Researcher: The target is an acyl-CoA thioesterase from Burkholderiales, possibly just one domain, and the binder is an 83-residue miniprotein.

Target: MRLDIPEHKILVHELSMPIMWGDMDALGHVNNTVYFKYMEQARVTWIEAISGSVDGRDEGPVIANAFFNFYRPLVFPGDLVVKLYVADPGRTSIDTFVTIERSDEPGSPYAAGGATLVWVSSAEGRPVPLPEPIRALKGTPALPASDAPPALPGK

Starting binder: DDFDELLDKIRQISFQIIYDEKTNKWDVEVDMVYDKDGELLPVQVKMSLDADDYKNFNEILNDALRKAIEAVEKGDGEEELVI

Computed backbone of the complex, before any changes:
Amino acid sequence: MRLDIPEHKILVHELSMPIMWGDMDALGHVNNTVYFKYMEQARVTWIEAISGSVDGRDEGPVIANAFFNFYRPLVFPGDLVVKLYVADPGRTSIDTFVTIERSDEPGSPYAAGGATLVWVSSAEGRPVPLPEPIRALKGTPALPASDAPPALPGK
Amino acid sequence: DDFDELLDKIRQISFQIIYDEKTNKWDVEVDMVYDKDGELLPVQVKMSLDADDYKNFNEILNDALRKAIEAVEKGDGEEELVI
């Protein structure tokens, strides 16, 4: 299971959202399990934007594995940005990765994580091929990692 | 409260989810790295979720981590130990 963000990756989506007061624990920090909700939200909005029919029938993504590394506590108030990356598209699976930043501190992640998604038929419980818009990513060259932040073109 | 303070000491969470067709359940293995006074301790939790429980995964995960940390702290005699 991968527990780090790869050097070769493609930025596919950004989601900005307010940091919600309800996400704070008693110490005034975002609860660590809530970061997985931020990653899920970015993933869902990305898939809806490119597929238009991700929830049309009985096929959809499930998480095979996920992780987060927590670098600095995220605190209310403010806005966060989830940057969503993809790597290694397979026939039925794809690796996704995220960084969590504050919008007023770009390039300085508070947390980073990822998830492996597998498309499955809910009726059969078996893996199915990735949707066409995601399969098309196989031909997109990844930018090499460097010490400088990557300047990936948005879609 | 005291438990939120303990959750804040988690440095890494990872999990794997495997669907078991024979039981129609999701088997989940959760691993975390817990910082106990500068010592990084691996902690593992295993769960089985009904298909209907998957939509509440974050709540179930949070409760499981809470219980796992409480057990580790209680097993240390409810005091910090140098190991």

What is the site like?

Modeller: It spans a target strand from V62 to F70, a helix bearing T33 and F36, and a loop around D25 to H29. Every structure and outcome here comes from computation, with nothing measured.

Researcher: The first step is S14Y/F15L. Binder S14 rests on target F67, and F15 on target F36 and A66. Should it be avoided?

Modeller: No, it greatly boosts predicted binding and is kept. Y14 spreads across target M1, L3, N65 and F67. L15 retains the backbone hydrogen bond to A66, while binder L65 gains target T33 and F36. Broader aromatic coverage or better helix seating could explain it.

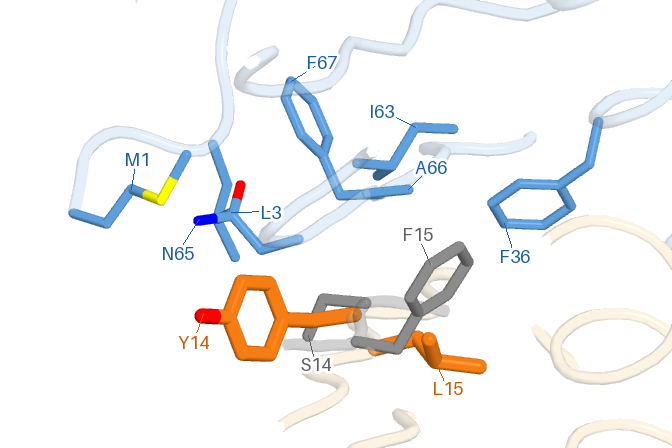
S14Y/F15L near target F36 and F67, with old side chains gray, new ones orange and target residues blue. Dashes in these pictures mark polar contacts in a single prediction; the discussion ignores those that don't recur across predictions.

Researcher: Next is I13K/I69K. Binder I13 nestles against target F36 and F70, while I69 grazes target T33. Is this a stronger binder?

Modeller: No, it is predicted to be far weaker, with no reliable placement on the target. A charge between two phenylalanines is probably costly, though I69K may contribute.

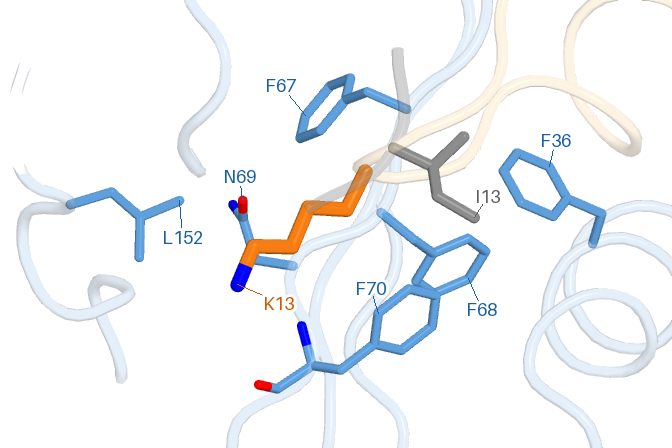
I13K laid onto the earlier pose, near target F36, F68 and F70.

Researcher: In D4E/D8A/I17F, binder D4 touches target A26, D8 hydrogen-bonds to target H29, and I17 pairs with target A64's backbone. Does it sacrifice binding strength?

Modeller: Yes, predicted strength falls. Alanine cannot bond to H29, and binder L65 loses its packing. Either loss might matter, but the mutations aren't separated.

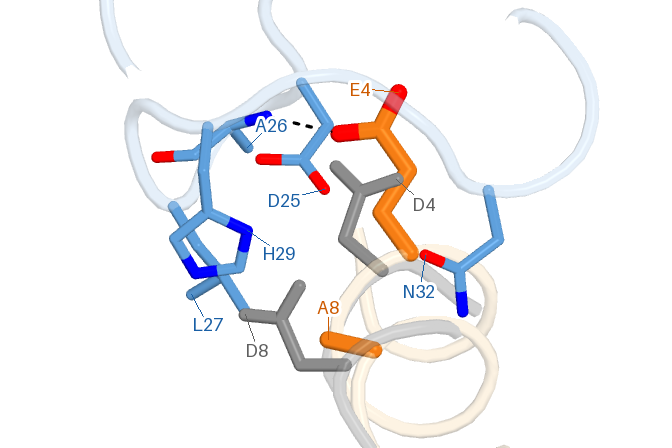
D4E/D8A beside target D25, A26, L27 and H29.

Researcher: Binder F57 leans on target I63. Would F57Q disrupt binding?

Modeller: No, it enhances modelled binding and carries forward. Glutamine still packs there and adds a hydrogen bond to I63's backbone, probably satisfying a polar group that phenylalanine could not.

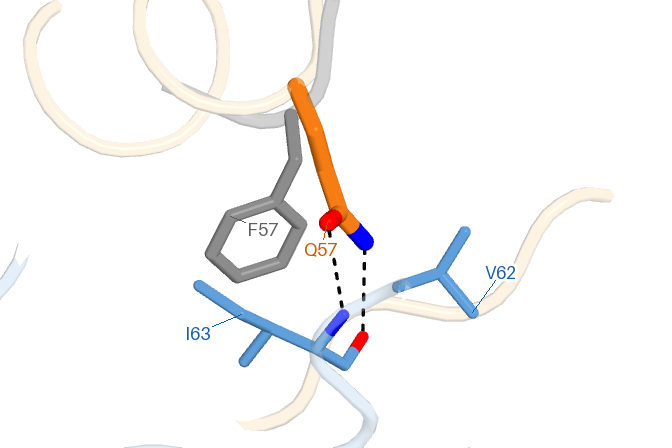
F57Q beside target V62 and I63.

Researcher: Binder R11 and I17 pair with the target backbone at F70 and A64, and Q12 hydrogen-bonds to target N69. Verdict on R11Y/Q12K/I17A?

Modeller: Severely detrimental in the prediction, which finds no dependable pose. Side-chain swaps needn't break backbone bonds, so the old contacts don't identify a cause.

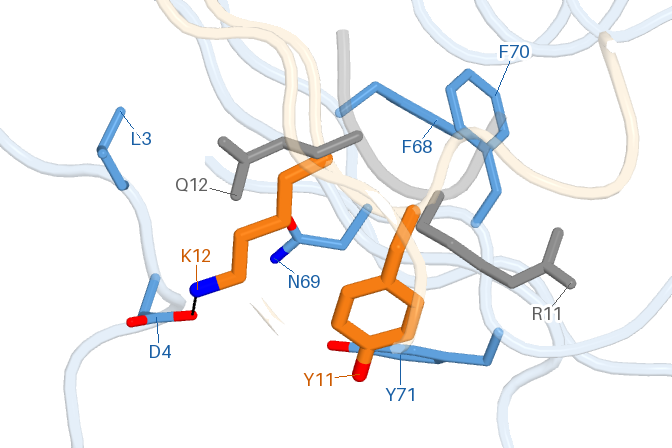
R11Y/Q12K near target N69, F70 and Y71.

Researcher: Binder I13 contacts target F36 and F70, and binder N62 lies against target K37. Does I13L/N62E make the association less stable?

Modeller: Yes, much less stable as modelled, despite a salt bridge from E62 to K37. L13 loses F70, and binder D8 loses its bond to H29. Isoleucine's branching may suit this strand better, though N62E could share the blame.

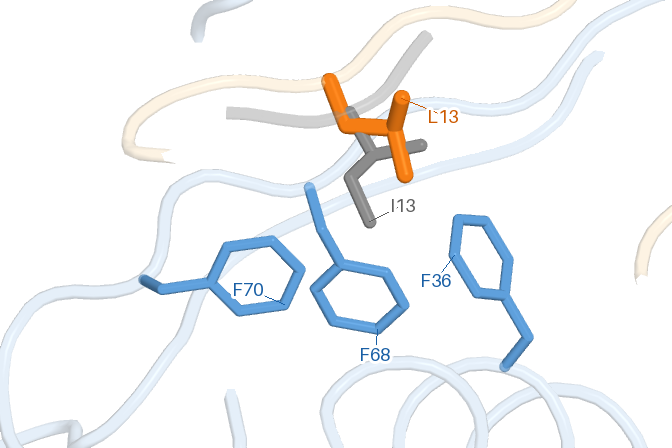
I13L among target F36, F68 and F70.

Researcher: Neither binder D31 nor R66 touches the target consistently. Should D31K/R66Y be avoided?

Modeller: No, predicted binding improves, giving a new best design so far. Neither replacement makes lasting contact at this step, so the contacts leave the gain unexplained.

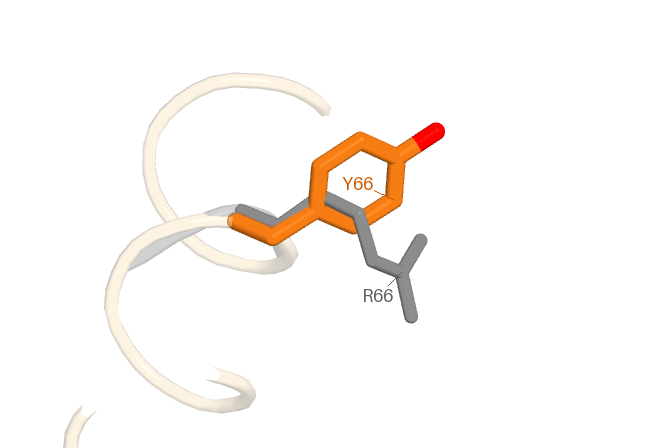
R66Y, with no target residue close enough to draw.

Researcher: Binder Q12 hydrogen-bonds to target N69. Is the Q12R variant a stronger binder?

Modeller: No, it is expected to bind about as well, so Q12 stays. Arginine makes the same bond, and its charge apparently adds little.

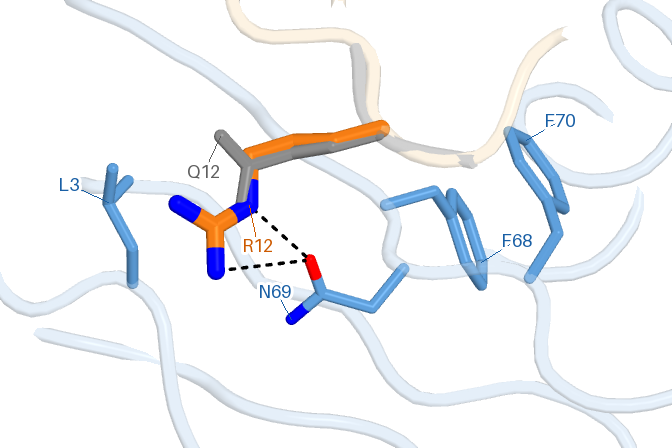
Q12R beside target N69.

Researcher: Binder D4 sits on target D25 and A26, and L15 on target A66. Does D4Q/L15N sacrifice strength?

Modeller: Yes, computed strength declines. Q4 loses the hydrogen bond to A26 and only skims the loop. N15 adds a bond to A66's backbone, but binder L61 leaves target F36. A polar group may fit poorly beside that hydrophobic patch.

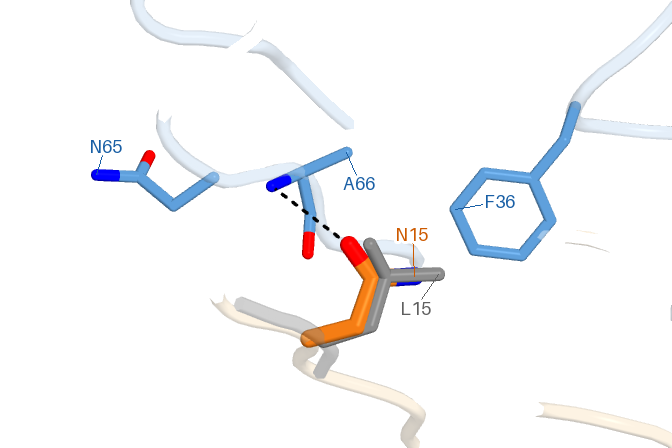
L15N near target F36, N65 and A66.

Researcher: Now I17F/K25R/E80S. Binder I17 has its backbone bond to target A64, while K25 and E80 lack regular contacts. Would this disrupt binding?

Modeller: No, predicted binding is enhanced, and all three are kept. F17 reaches target I63, and binder L15 settles onto target F36. Added hydrophobic packing is a plausible cause, but I17F was also in an earlier losing combination and is never tested alone.

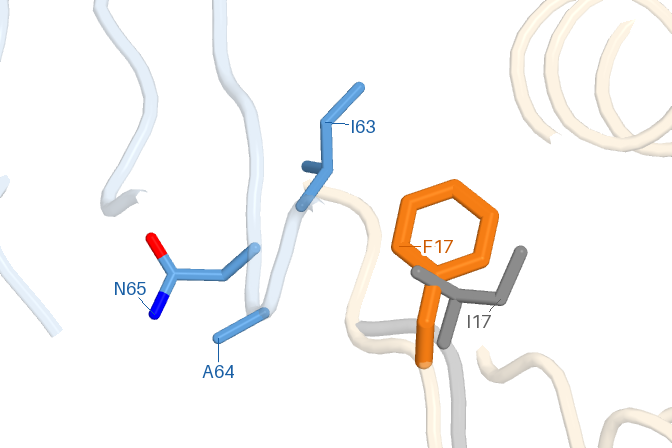
I17F alongside target I63, A64 and N65.

Researcher: Binder I13 and L61 both touch target F36, and Y66 now hydrogen-bonds to target N31 and packs against T33. Verdict on I13L/L61V/Y66R?

Modeller: Strongly detrimental, by prediction. R66 gives up the tyrosine's contacts, and binder D4 and I10 lose hydrogen bonds. V61 still meets F36, and L13 keeps both F36 and F70, so lost F70 contact cannot explain both I13L setbacks.

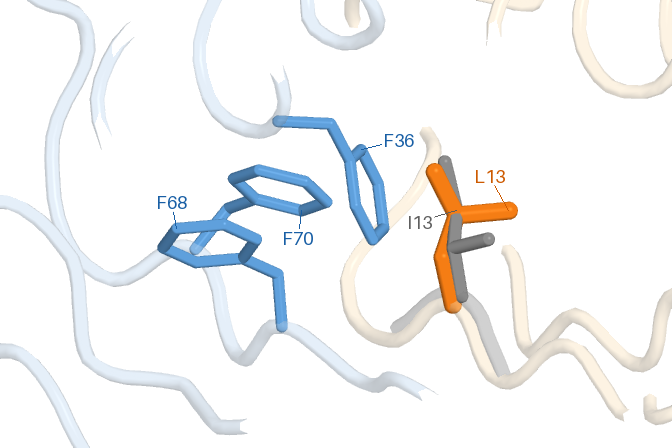
I13L with target F36, F68 and F70.

Researcher: Binder L15 packs against target F36 and pairs with A66. Does L15I make the association less stable?

Modeller: No, modelled stability is about the same, and L15 remains. Isoleucine trades packing on F36 for A66, suggesting some latitude in hydrophobic shape.

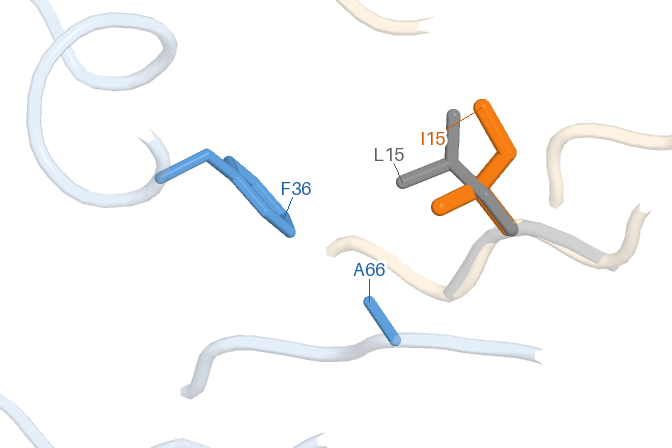
L15I near target F36 and A66.

Researcher: Binder D4 hydrogen-bonds to target A26's backbone, and V82 has no persistent contact. Should D4E/V82T be avoided?

Modeller: Not necessarily; it is predicted to be neutral and isn't adopted. E4 preserves the bond and T82 stays off the interface, so either acid seems workable at position 4.

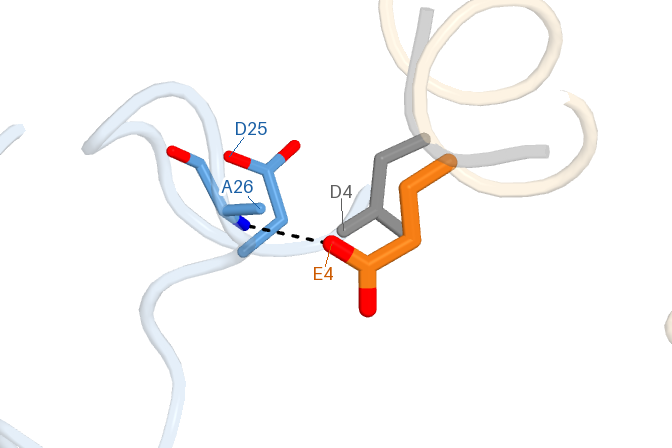
D4E beside target D25 and A26.

Researcher: Binder Y14 covers target L3, N65 and F67, and binder L65 touches target T33 and F36. Is Y14T/L65K a stronger binder?

Modeller: No, the prediction is weaker. T14 touches target M1 and F67 but loses L3 and N65. K65 keeps its neighbours while bringing charge near F36, and binder N58 loses a bond to target R43. Reduced coverage and buried charge are both plausible causes.

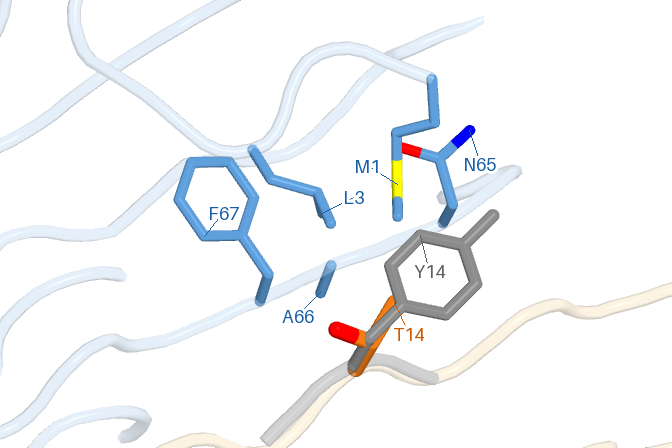
Y14T near target L3, N65 and F67.

Researcher: Binder L7 lies against target N31 and N32, with its backbone bonded to N32. Does L7I sacrifice strength?

Modeller: No, computed strength is preserved, though L7 stays. Isoleucine repeats those contacts, so the exact branching seems unimportant here.

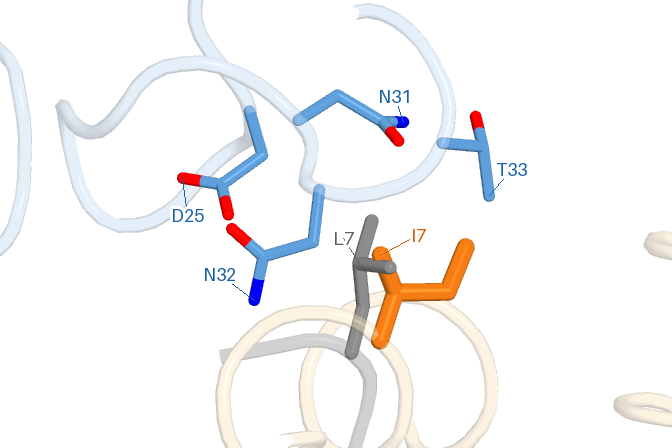
L7I beside target N31 and N32.

Researcher: L7I/N62T changes that same leucine plus binder N62, which just brushes target T33 and K37. Would it disrupt binding?

Modeller: No, predicted binding looks undisturbed, and the best design so far stands. I7 behaves as before and T62 makes no stable contact, suggesting N62 contributes little.

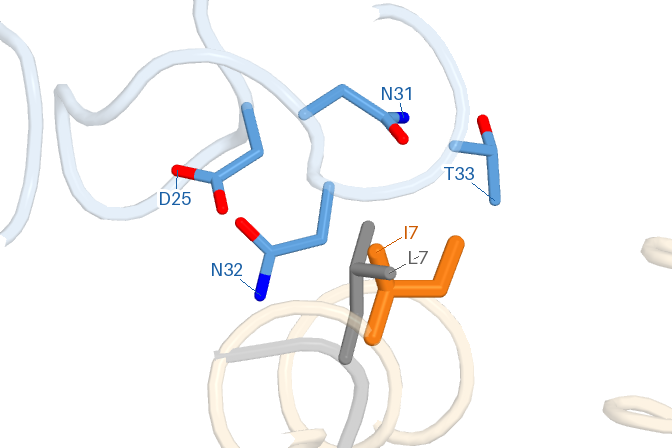
L7I near target N31, N32 and T33.

Researcher: Binder D4 holds target A26, D8 touches target L27 and H29, and L61 meets target F36. Verdict on D4G/D8E/L61W?

Modeller: A large predicted loss. G4 loses the A26 bond, although E8 keeps its bond to H29. W61 still touches F36, but binder L7, F17 and N58 each lose a contact. Tryptophan may crowd the interface, and glycine may loosen the first helix.

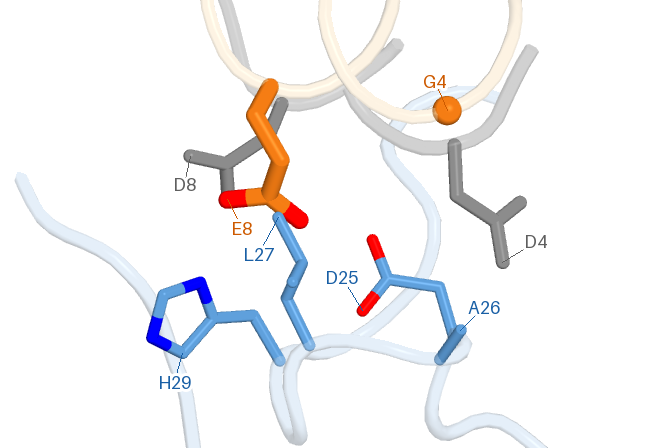
D4G/D8E beside target D25, A26, L27 and H29.

Researcher: Which design is best overall?

Modeller: The one carrying S14Y/F15L/I17F/K25R/D31K/F57Q/R66Y/E80S. It is predicted to bind far better than the start, with a confidently modelled interface.

Final binder: DDFDELLDKIRQIYLQFIYDEKTNRWDVEVKMVYDKDGELLPVQVKMSLDADDYKNQNEILNDALYKAIEAVEKGDGEESLVI

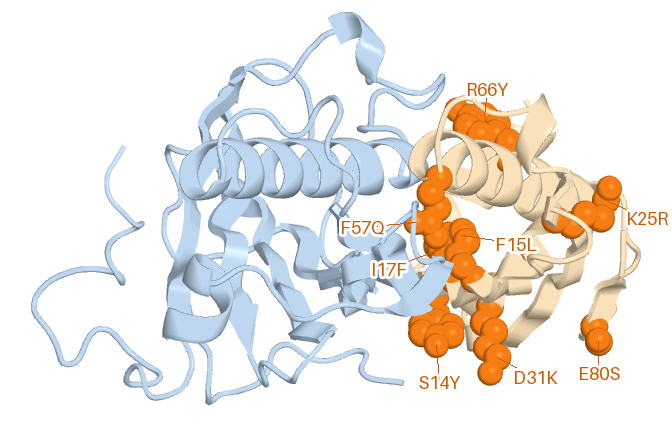
The final complex, with target pale blue, binder pale orange and changed side chains as orange spheres.

Researcher: What does this target want from a binder?

Modeller: The predictions favor a binder strand whose positions 11, 13, 15 and 17 pair with the target backbone at F70, F68, A66 and A64. They favor isoleucine at 13, an aromatic at 14 over target F67, leucine or isoleucine at 15, and possibly phenylalanine at 17. Binder leucines 61 and 65 help cover target F36.

Around that core, they favor hydrogen-bonding side chains: glutamine at 57 for target I63's backbone, glutamine or arginine at 12 for N69, an acid at 4 for A26, aspartate at 8 for H29, and tyrosine at 66 for N31.

They disfavor charged or polar residues near target F36, leucine at 13, resizing 61 and shrinking 4, 8 or 14. Those warnings all come from combined mutations, so each is tentative.